# Design review: a minibinder for a TY-Chap N-terminal domain

The target is a TY-Chap N-terminal domain-containing protein from Actinomycetes, and the binder is a helical miniprotein of 90 residues.

Target sequence: MDWAHLSAALAEELADLPAGALVVVYEAGKETGRFRFAQFAQDEDRLSAEIVTNGFLVPEVRATPDGEELIRRAGWRAPEVREGHDIWWYSLPWPSPPDRYRELAEMVVTALRDGYGASGQSPWAYDAWNERQGNSPLELPRLRLPRGNRP

Starting design: MSEEIRDLVGEALELLAAFVERFELSGEPESPIEWFGGRGLESSYPYLIAFMISRGAKLLREAPPSPESDRFREAFEDLKRRILEALARE

Folding the sequences together gives this model.
């Protein structure tokens, strides 16, 4: 996977998501607690974005404190118990200008590549569906990633 | 996914479903137990758990603070902590 391509493609795909869309981009072929991920939920008035935190990961694949600082400096909001966020989070009003989606996609790449040190050479996949349309699958072909979690 | 995590996730979804019913919340037509087409109960993927936690927190904010609604929030926080601790052991 090419990180620059992922950034550009993700920005385009996120900008086109319908209400009810759920999307996850994740390291494929790994066990629970061993893969990093970014996830997105498109609601009526905003797109919510989240990056995995160390609490969901076994120690071997956690971000170091320096990695966590990189994620925070990229613009991700740290988990806040009072807000009910146990994960790195950010949101955009919907719709937003194209530059805002590009900025968000770059924040995702910074978190995964630089924050977590995830390899672009290992397998990556996505899953996407619309929870308001019977969990029907969504295709995000611009990502050029295999679609996972299929029956 | 371990039996422990599966049981805790199921308990959390049942808690959220009880909250929706008790406070007669509008919104999703489906019970929290049926979120993601049941994926949260059948999957070992942490991202489905994270979606449940985020949506659960949002849902729990829809009732005004009260001794009763606060008990639901406290119970959910306890389940969340236990789920995350169990995930870290895997």

The starting design rests mainly on its helix 3. There, P46, Y47, A50 and I53 cover an aromatic patch formed by target F35, F37 and F56, while L48 and F51 lie against target W129 and L22, respectively. Helix 4 adds L84 and L87 against target F56. Salt bridges join binder R39, R55 and K80 to target D127, E131 and D86, in that order.

All structures and binding effects described here are computed, not measured. Each round applies one or more swaps to the incumbent, the best design so far. Target residues are always marked as such, and all others belong to the binder.

## Helix 3 and its approaches

Round 1 combines F36Q, A57I and E77D. F36 in helix 2 rests on target L22, A57 in helix 3 sits against target G84, and E77 in helix 4 grazes target V81. The variant is a far poorer predicted binder and is dropped. It cannot be placed reliably on the target. Losing an aromatic contact or crowding the target loop could be responsible, but the swaps cannot be separated.

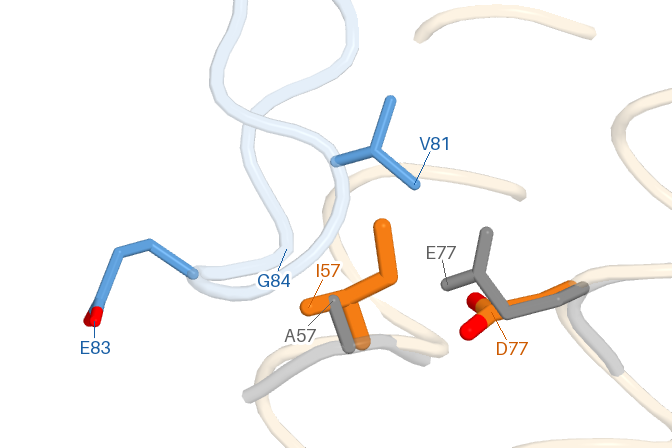
A57I and E77D near target V81, E83 and G84, with old side chains in gray, new ones in orange and target residues in blue. Only one of the repeated predictions is pictured each time, with dashes for its possible hydrogen bonds; some don't hold up in repeat predictions, and the text doesn't count them.

Round 2 makes one swap, Y45N, in the loop before helix 3, where the tyrosine leans on target F35. This is expected to help, and the variant becomes the incumbent. N45 only brushes target P151, but nearby Y47 gains packing against target Y26 and a hydrogen bond to target D127. Removing one bulky ring may let the other settle more closely.

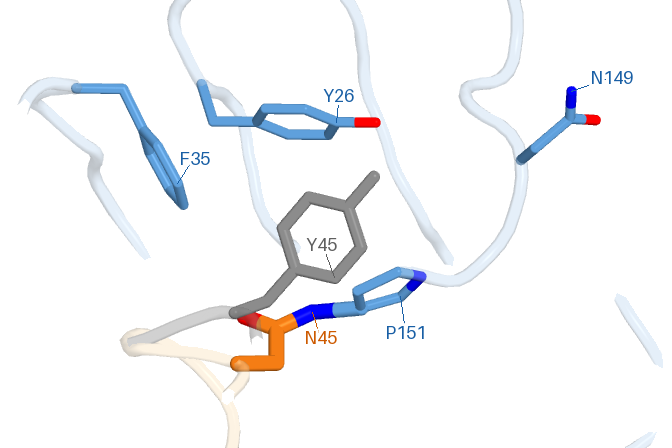
Y45N with target Y26, F35, N149 and P151.

## The binder's body and the end of helix 4

Round 3 tries E28A, L59I and A88E. Neither loop residue E28 nor helix 3 residue L59 keeps contact with the target, and A88 in helix 4 skims target L57, V58, P59 and R62. Predicted binding falls sharply, so the incumbent stays. E88 forms a salt bridge with target R62, while Y47 loses its bond to target D127 and R39 its packing on target R150. A new charge pair evidently does not guarantee a better design.

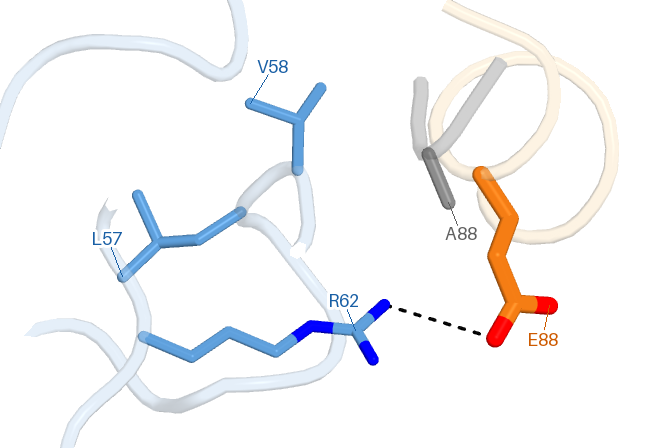
A88E beside target L57, V58 and R62.

Round 4 tests L13I, at a helix 1 position with no lasting target contact. The swap is expected to hurt badly and is discarded. I13 also stays clear of the target, and R39 comes away from target R150, which hardly explains so large an effect. Isoleucine branches closer to the backbone than leucine and may disturb the binder's own packing.

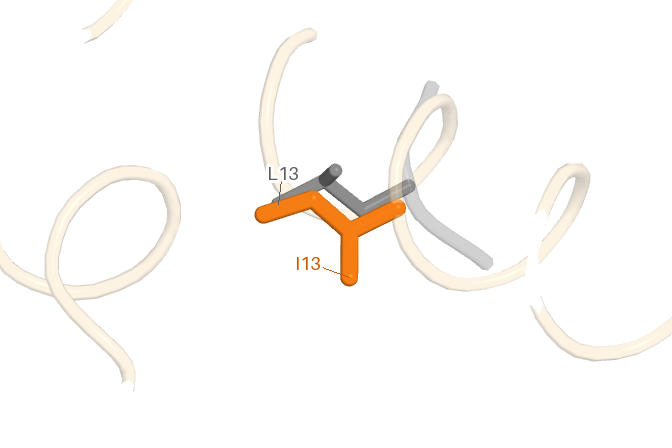
L13I, with no target residue near enough to draw.

## The faces toward target L22, F56 and D127

Round 5 brings F36L, S54Y and L84V. F36 contacts target L22, S54 in helix 3 hydrogen-bonds to target E50, and L84 lies on target F56 and D86. The result is a much poorer predicted binder and is not kept. No dependable binding arrangement emerges. Tyrosine may be too large for the serine's site, and the other swaps both shrink hydrophobic side chains at the interface.

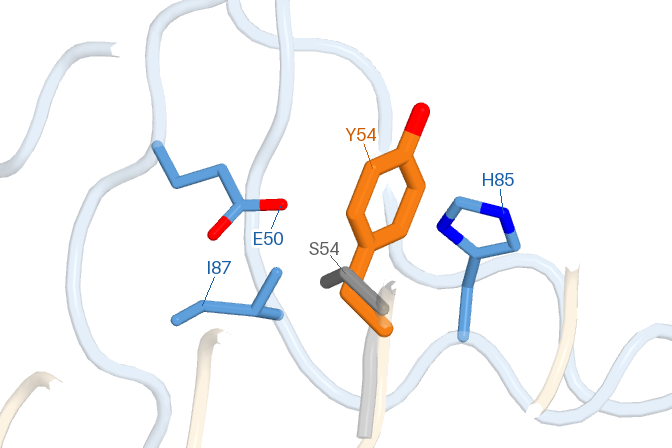
S54Y near target E50, H85 and I87, with the variant overlaid on the earlier design's pose.

In round 6, R39K changes the helix 2 arginine that pairs with target D127 and lies against target R150. A50K replaces an alanine tucked against target F37 and F56, and L84Q a leucine on target F56 and D86. Together they are expected to hurt greatly, and the incumbent stands. The modelled placement is uncertain, but putting charged and polar groups against aromatic rings plausibly costs hydrophobic packing.

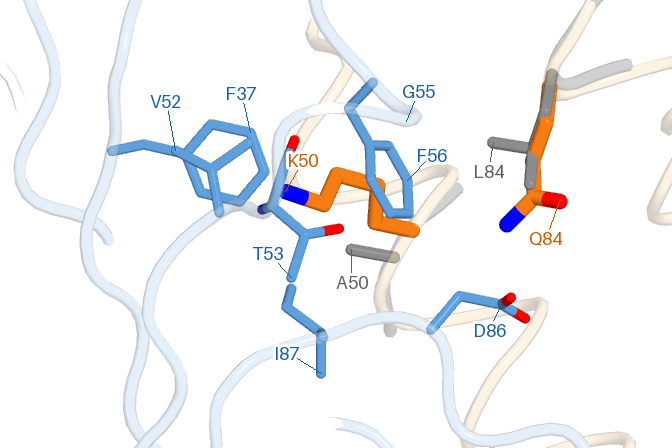
A50K and L84Q near target F37, F56 and D86, with the variant overlaid on the earlier design's pose.

Round 7 joins F36Y and A50G with R55E. The old residues respectively touch target L22, cover target F37 and F56, and pair with target E131. This variant is a far poorer predicted binder and is set aside, with no trustworthy complex to inspect. Glycine may loosen helix 3, glutamate may repel target E131, and the added hydroxyl may suit target L22 badly, though none is tested alone.

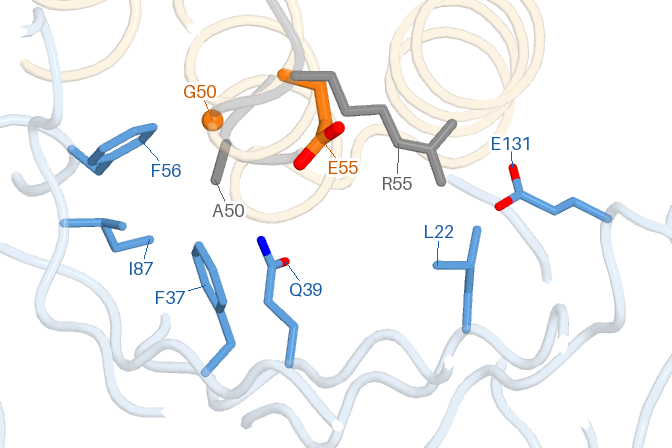
A50G and R55E near target F37, F56 and E131, with the variant overlaid on the earlier design's pose.

Round 8 makes R39F, N45T and A88L. R39 holds the salt bridge to target D127, whereas N45 only grazes target P151 and A88 the loop around target L57. Predicted binding is poorer, and the swaps are dropped. F39 lies against target W129, N149 and P151, L88 reaches target L57, and T45 brushes target F35. The added nonpolar contact may not repay the lost salt bridge.

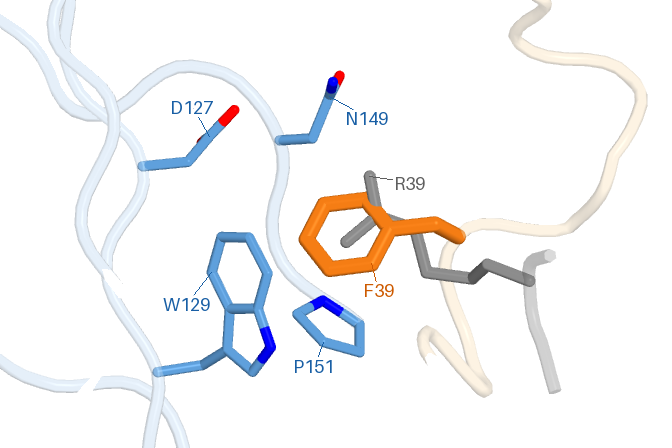
R39F with target D127, W129, N149 and P151, the old binder overlaid on the new pose.

## The target loop around G33

Round 9 combines E28A, G40L and P46N. E28 and helix 2 residue G40 have no regular target partner, while P46, at the start of helix 3, rests on target T32 and F35. The variant is a better predicted binder, and all three swaps carry forward.

N46 makes a backbone-to-backbone hydrogen bond with target G33, bonds to the backbones of target F35 and F56, and fits against target R34 and F37. Target R34 also gains a backbone hydrogen bond with binder L87 and a salt bridge with binder E90, although Y47 loses its bond to target D127. Unlike proline, asparagine can donate hydrogen bonds from both backbone and side chain. That offers a plausible explanation, but A28 and L40, still away from the target, could contribute indirectly.

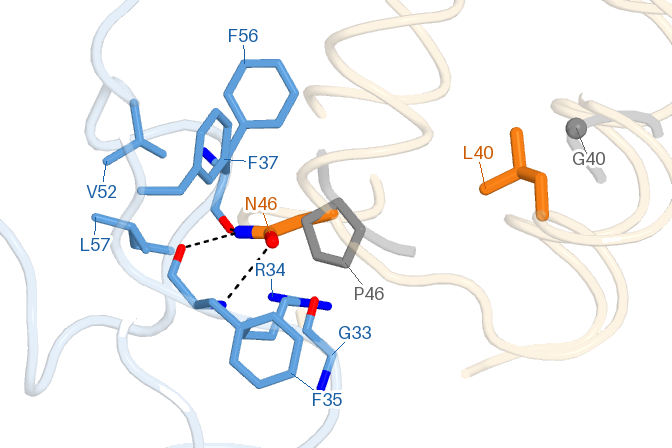
P46N and G40L with target G33, R34, F35, F37 and F56.

## The surface around target W129

Round 10 tries P32T, F51M and I53M. P32 in helix 2 has no stable contact, F51 lies across target L22, V23, Q39 and W129, and I53 meets target F56. The set is expected to help and enters the incumbent. M51 retains those partners except target V23, M53 stays on target F56, and T32 just reaches target E131. With contacts so similar, the cause is unclear; flexible methionines may fit more easily, or helix 2 may benefit from losing a proline.

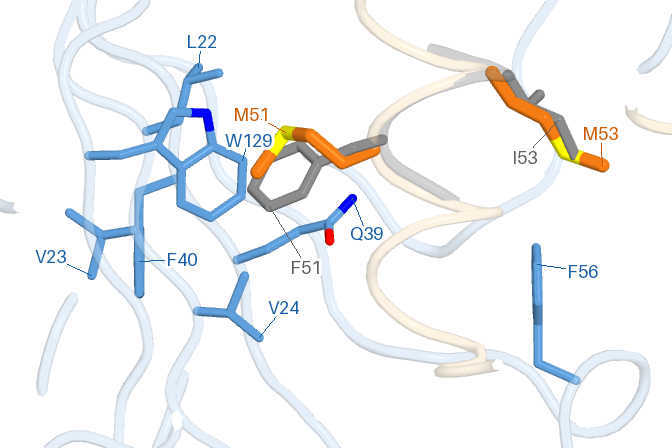
F51M and I53M with target L22, Q39, F56 and W129.

Round 11 introduces I5V, W35Y and S44P. W35 in helix 2 sits against target W129 and N135, while I5 in helix 1 skims target R34 and loop residue S44 skims target G33. A better predicted binder results and takes over as incumbent. Y35 keeps both of the tryptophan's partners, and neither V5 nor P44 holds a target contact. The contacts do not explain the gain, although proline might stiffen the loop leading into helix 3.

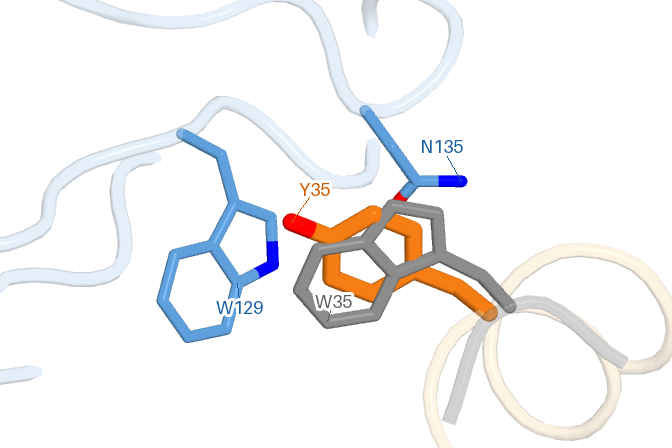
W35Y against target W129 and N135.

## Helix 3 between the aromatic patch and the acidic edge

Round 12 tests S43E, R55K and E90H. Loop residue S43 is free of the target. R55 now lies on target L22 and A41 and bridges to target D43 and E131, and terminal E90 pairs with target R34. These swaps are expected to hurt severely and are not retained. K55 keeps only target L22 and E131, H90 gives up the salt bridge, and E43 finds no partner. The lost charge pairs may matter, though binder K58 picks up the bridge to target D43.

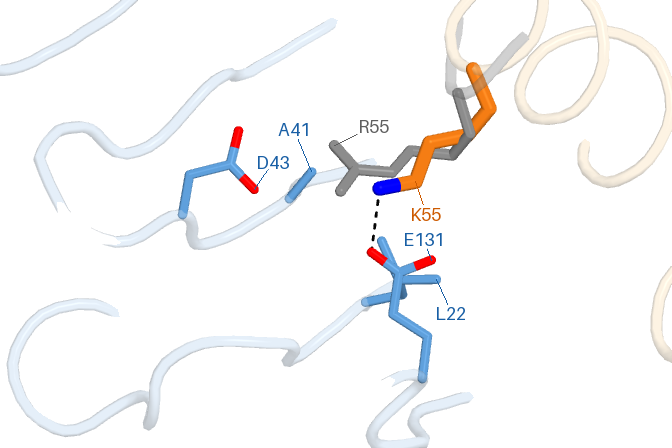
R55K with target L22, A41, D43 and E131.

Round 13 makes E30K, N46A and M51F. E30 in helix 2 has no lasting contact, N46 bonds to the backbone of target G33, F35 and F56, and M51 touches target L22, Q39 and W129. Predicted binding is far poorer, leaving the incumbent in place. A46 makes only glancing contacts, F51 adds target V23 and F40, and K30 stays unengaged. Loss of the asparagine's hydrogen bonds is the likeliest cause, though it is not isolated.

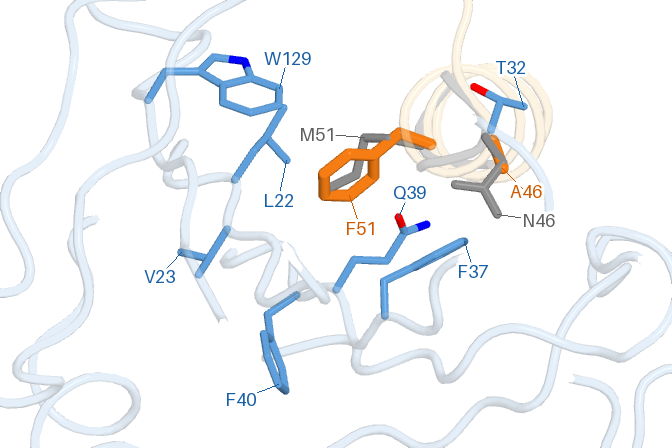
M51F and N46A with target L22, T32, F37, Q39, F40 and W129.

Round 14 stays within helix 3 with Y47V, I49F and M53I. Y47 nestles among target V24, Y26, F35 and F37 and again hydrogen-bonds to target D127. I49 grazes target F56, and M53 rests on it. The variant is a much poorer predicted binder and is dropped. F49 and I53 both contact target F56, but V47 loses target Y26 and D127. Valine is probably too short to replace the tyrosine's ring and hydroxyl.

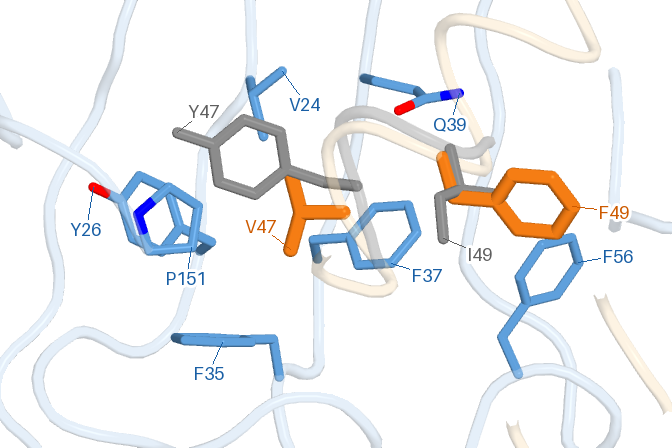
Y47V and I49F with target V24, Y26, F35, F37 and F56.

Round 15 combines M51N, R55F and E77M. M51 lies on target L22, Q39 and W129, R55 pairs with target D43 and E131, and E77 sits near the like charge of target D86. Predicted binding is about unchanged, so the incumbent remains. N51 hydrogen-bonds to target Q39, M77 meets target R82, and F55 loses both salt bridges, while binder K58 pairs with target D43. Either the arginine is dispensable, or the new contacts and relieved repulsion offset its loss.

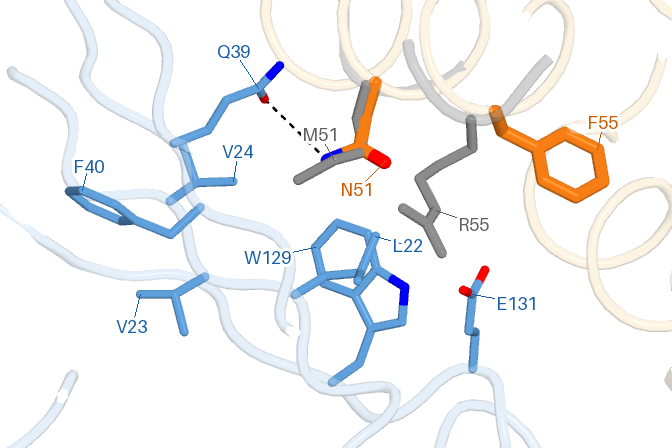
M51N and R55F with target L22, Q39, W129 and E131.

## The rim around target G55

Round 16 tries I49V, R55L and A88F. I49 brushes target F56, R55 spans target L22, A41, D43 and E131, and A88 lightly meets target G55 and R62. The combination is expected to hurt greatly and is discarded. V49 changes little, L55 keeps only target L22, and F88 spreads over target G55 through V58, while N46 loses its packing on target F56. Since round 15 tolerates losing R55, the bulky F88 may share the blame by shifting the fit.

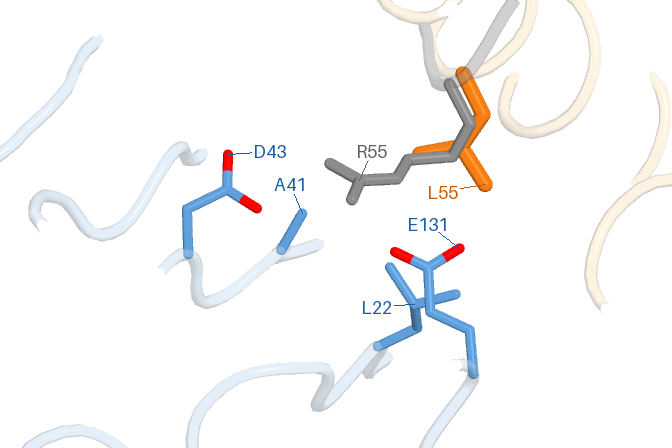
R55L with target L22, A41, D43 and E131.

Round 17 tests A88E alone, replacing the alanine that skims target G55 and R62. It makes little difference to predicted binding and is not adopted. E88 rests against target G55 without the salt bridge seen in round 3. With A88E neutral here and E28A already in the incumbent, suspicion for that earlier drop falls on L59I, although the surrounding sequence differs.

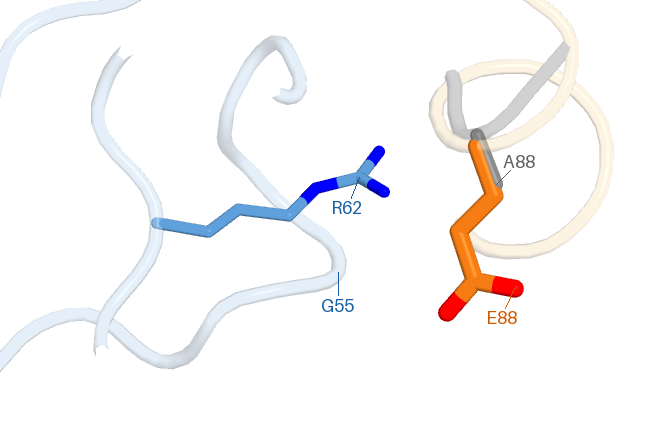
A88E beside target G55 and R62.

## The whole interface

The best design overall comes from round 11 and is a far better predicted binder than the start, with a confidently modelled interface. It carries I5V, E28A, P32T, W35Y, G40L, S44P, Y45N, P46N, F51M and I53M.

Final design: MSEEVRDLVGEALELLAAFVERFELSGAPESTIEYFGGRLLESPNNYLIAMMMSRGAKLLREAPPSPESDRFREAFEDLKRRILEALARE

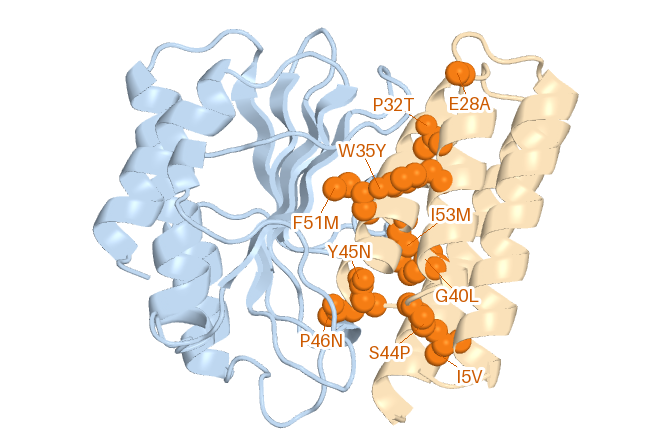
The final complex, with the target in pale blue, the binder in pale orange and side chains that differ from the start as orange spheres.

The predictions favor a binder that covers target F35, F37 and F56 while hydrogen-bonding to the backbone beside those rings. Asparagine at 46 supplies the bonds, and tyrosine at 47 combines aromatic packing with a bond to target D127. At 45, asparagine is preferred to tyrosine, the only gain traced to a single swap. A small alanine at 50 and hydrophobic M53, L84 and L87 surround target F56, while Y35, F36, L48 and M51 gather on target W129.

Around this center, the favored design keeps S54 bonded to target E50 and pairs R39 with target D127, K80 with target D86, and E90 with target R34. R55 suits target D43 and E131, though one combination does without it.

The predictions argue against shortening the side chains at 46 or 47, replacing F36 or R39, putting lysine or glycine at 50, and making 84 smaller or polar, all on evidence from combined swaps. Extra bulk at 88 brings no predicted benefit in any variant tried. Positions away from the target also need care, since even the conservative L13I carries a large predicted cost.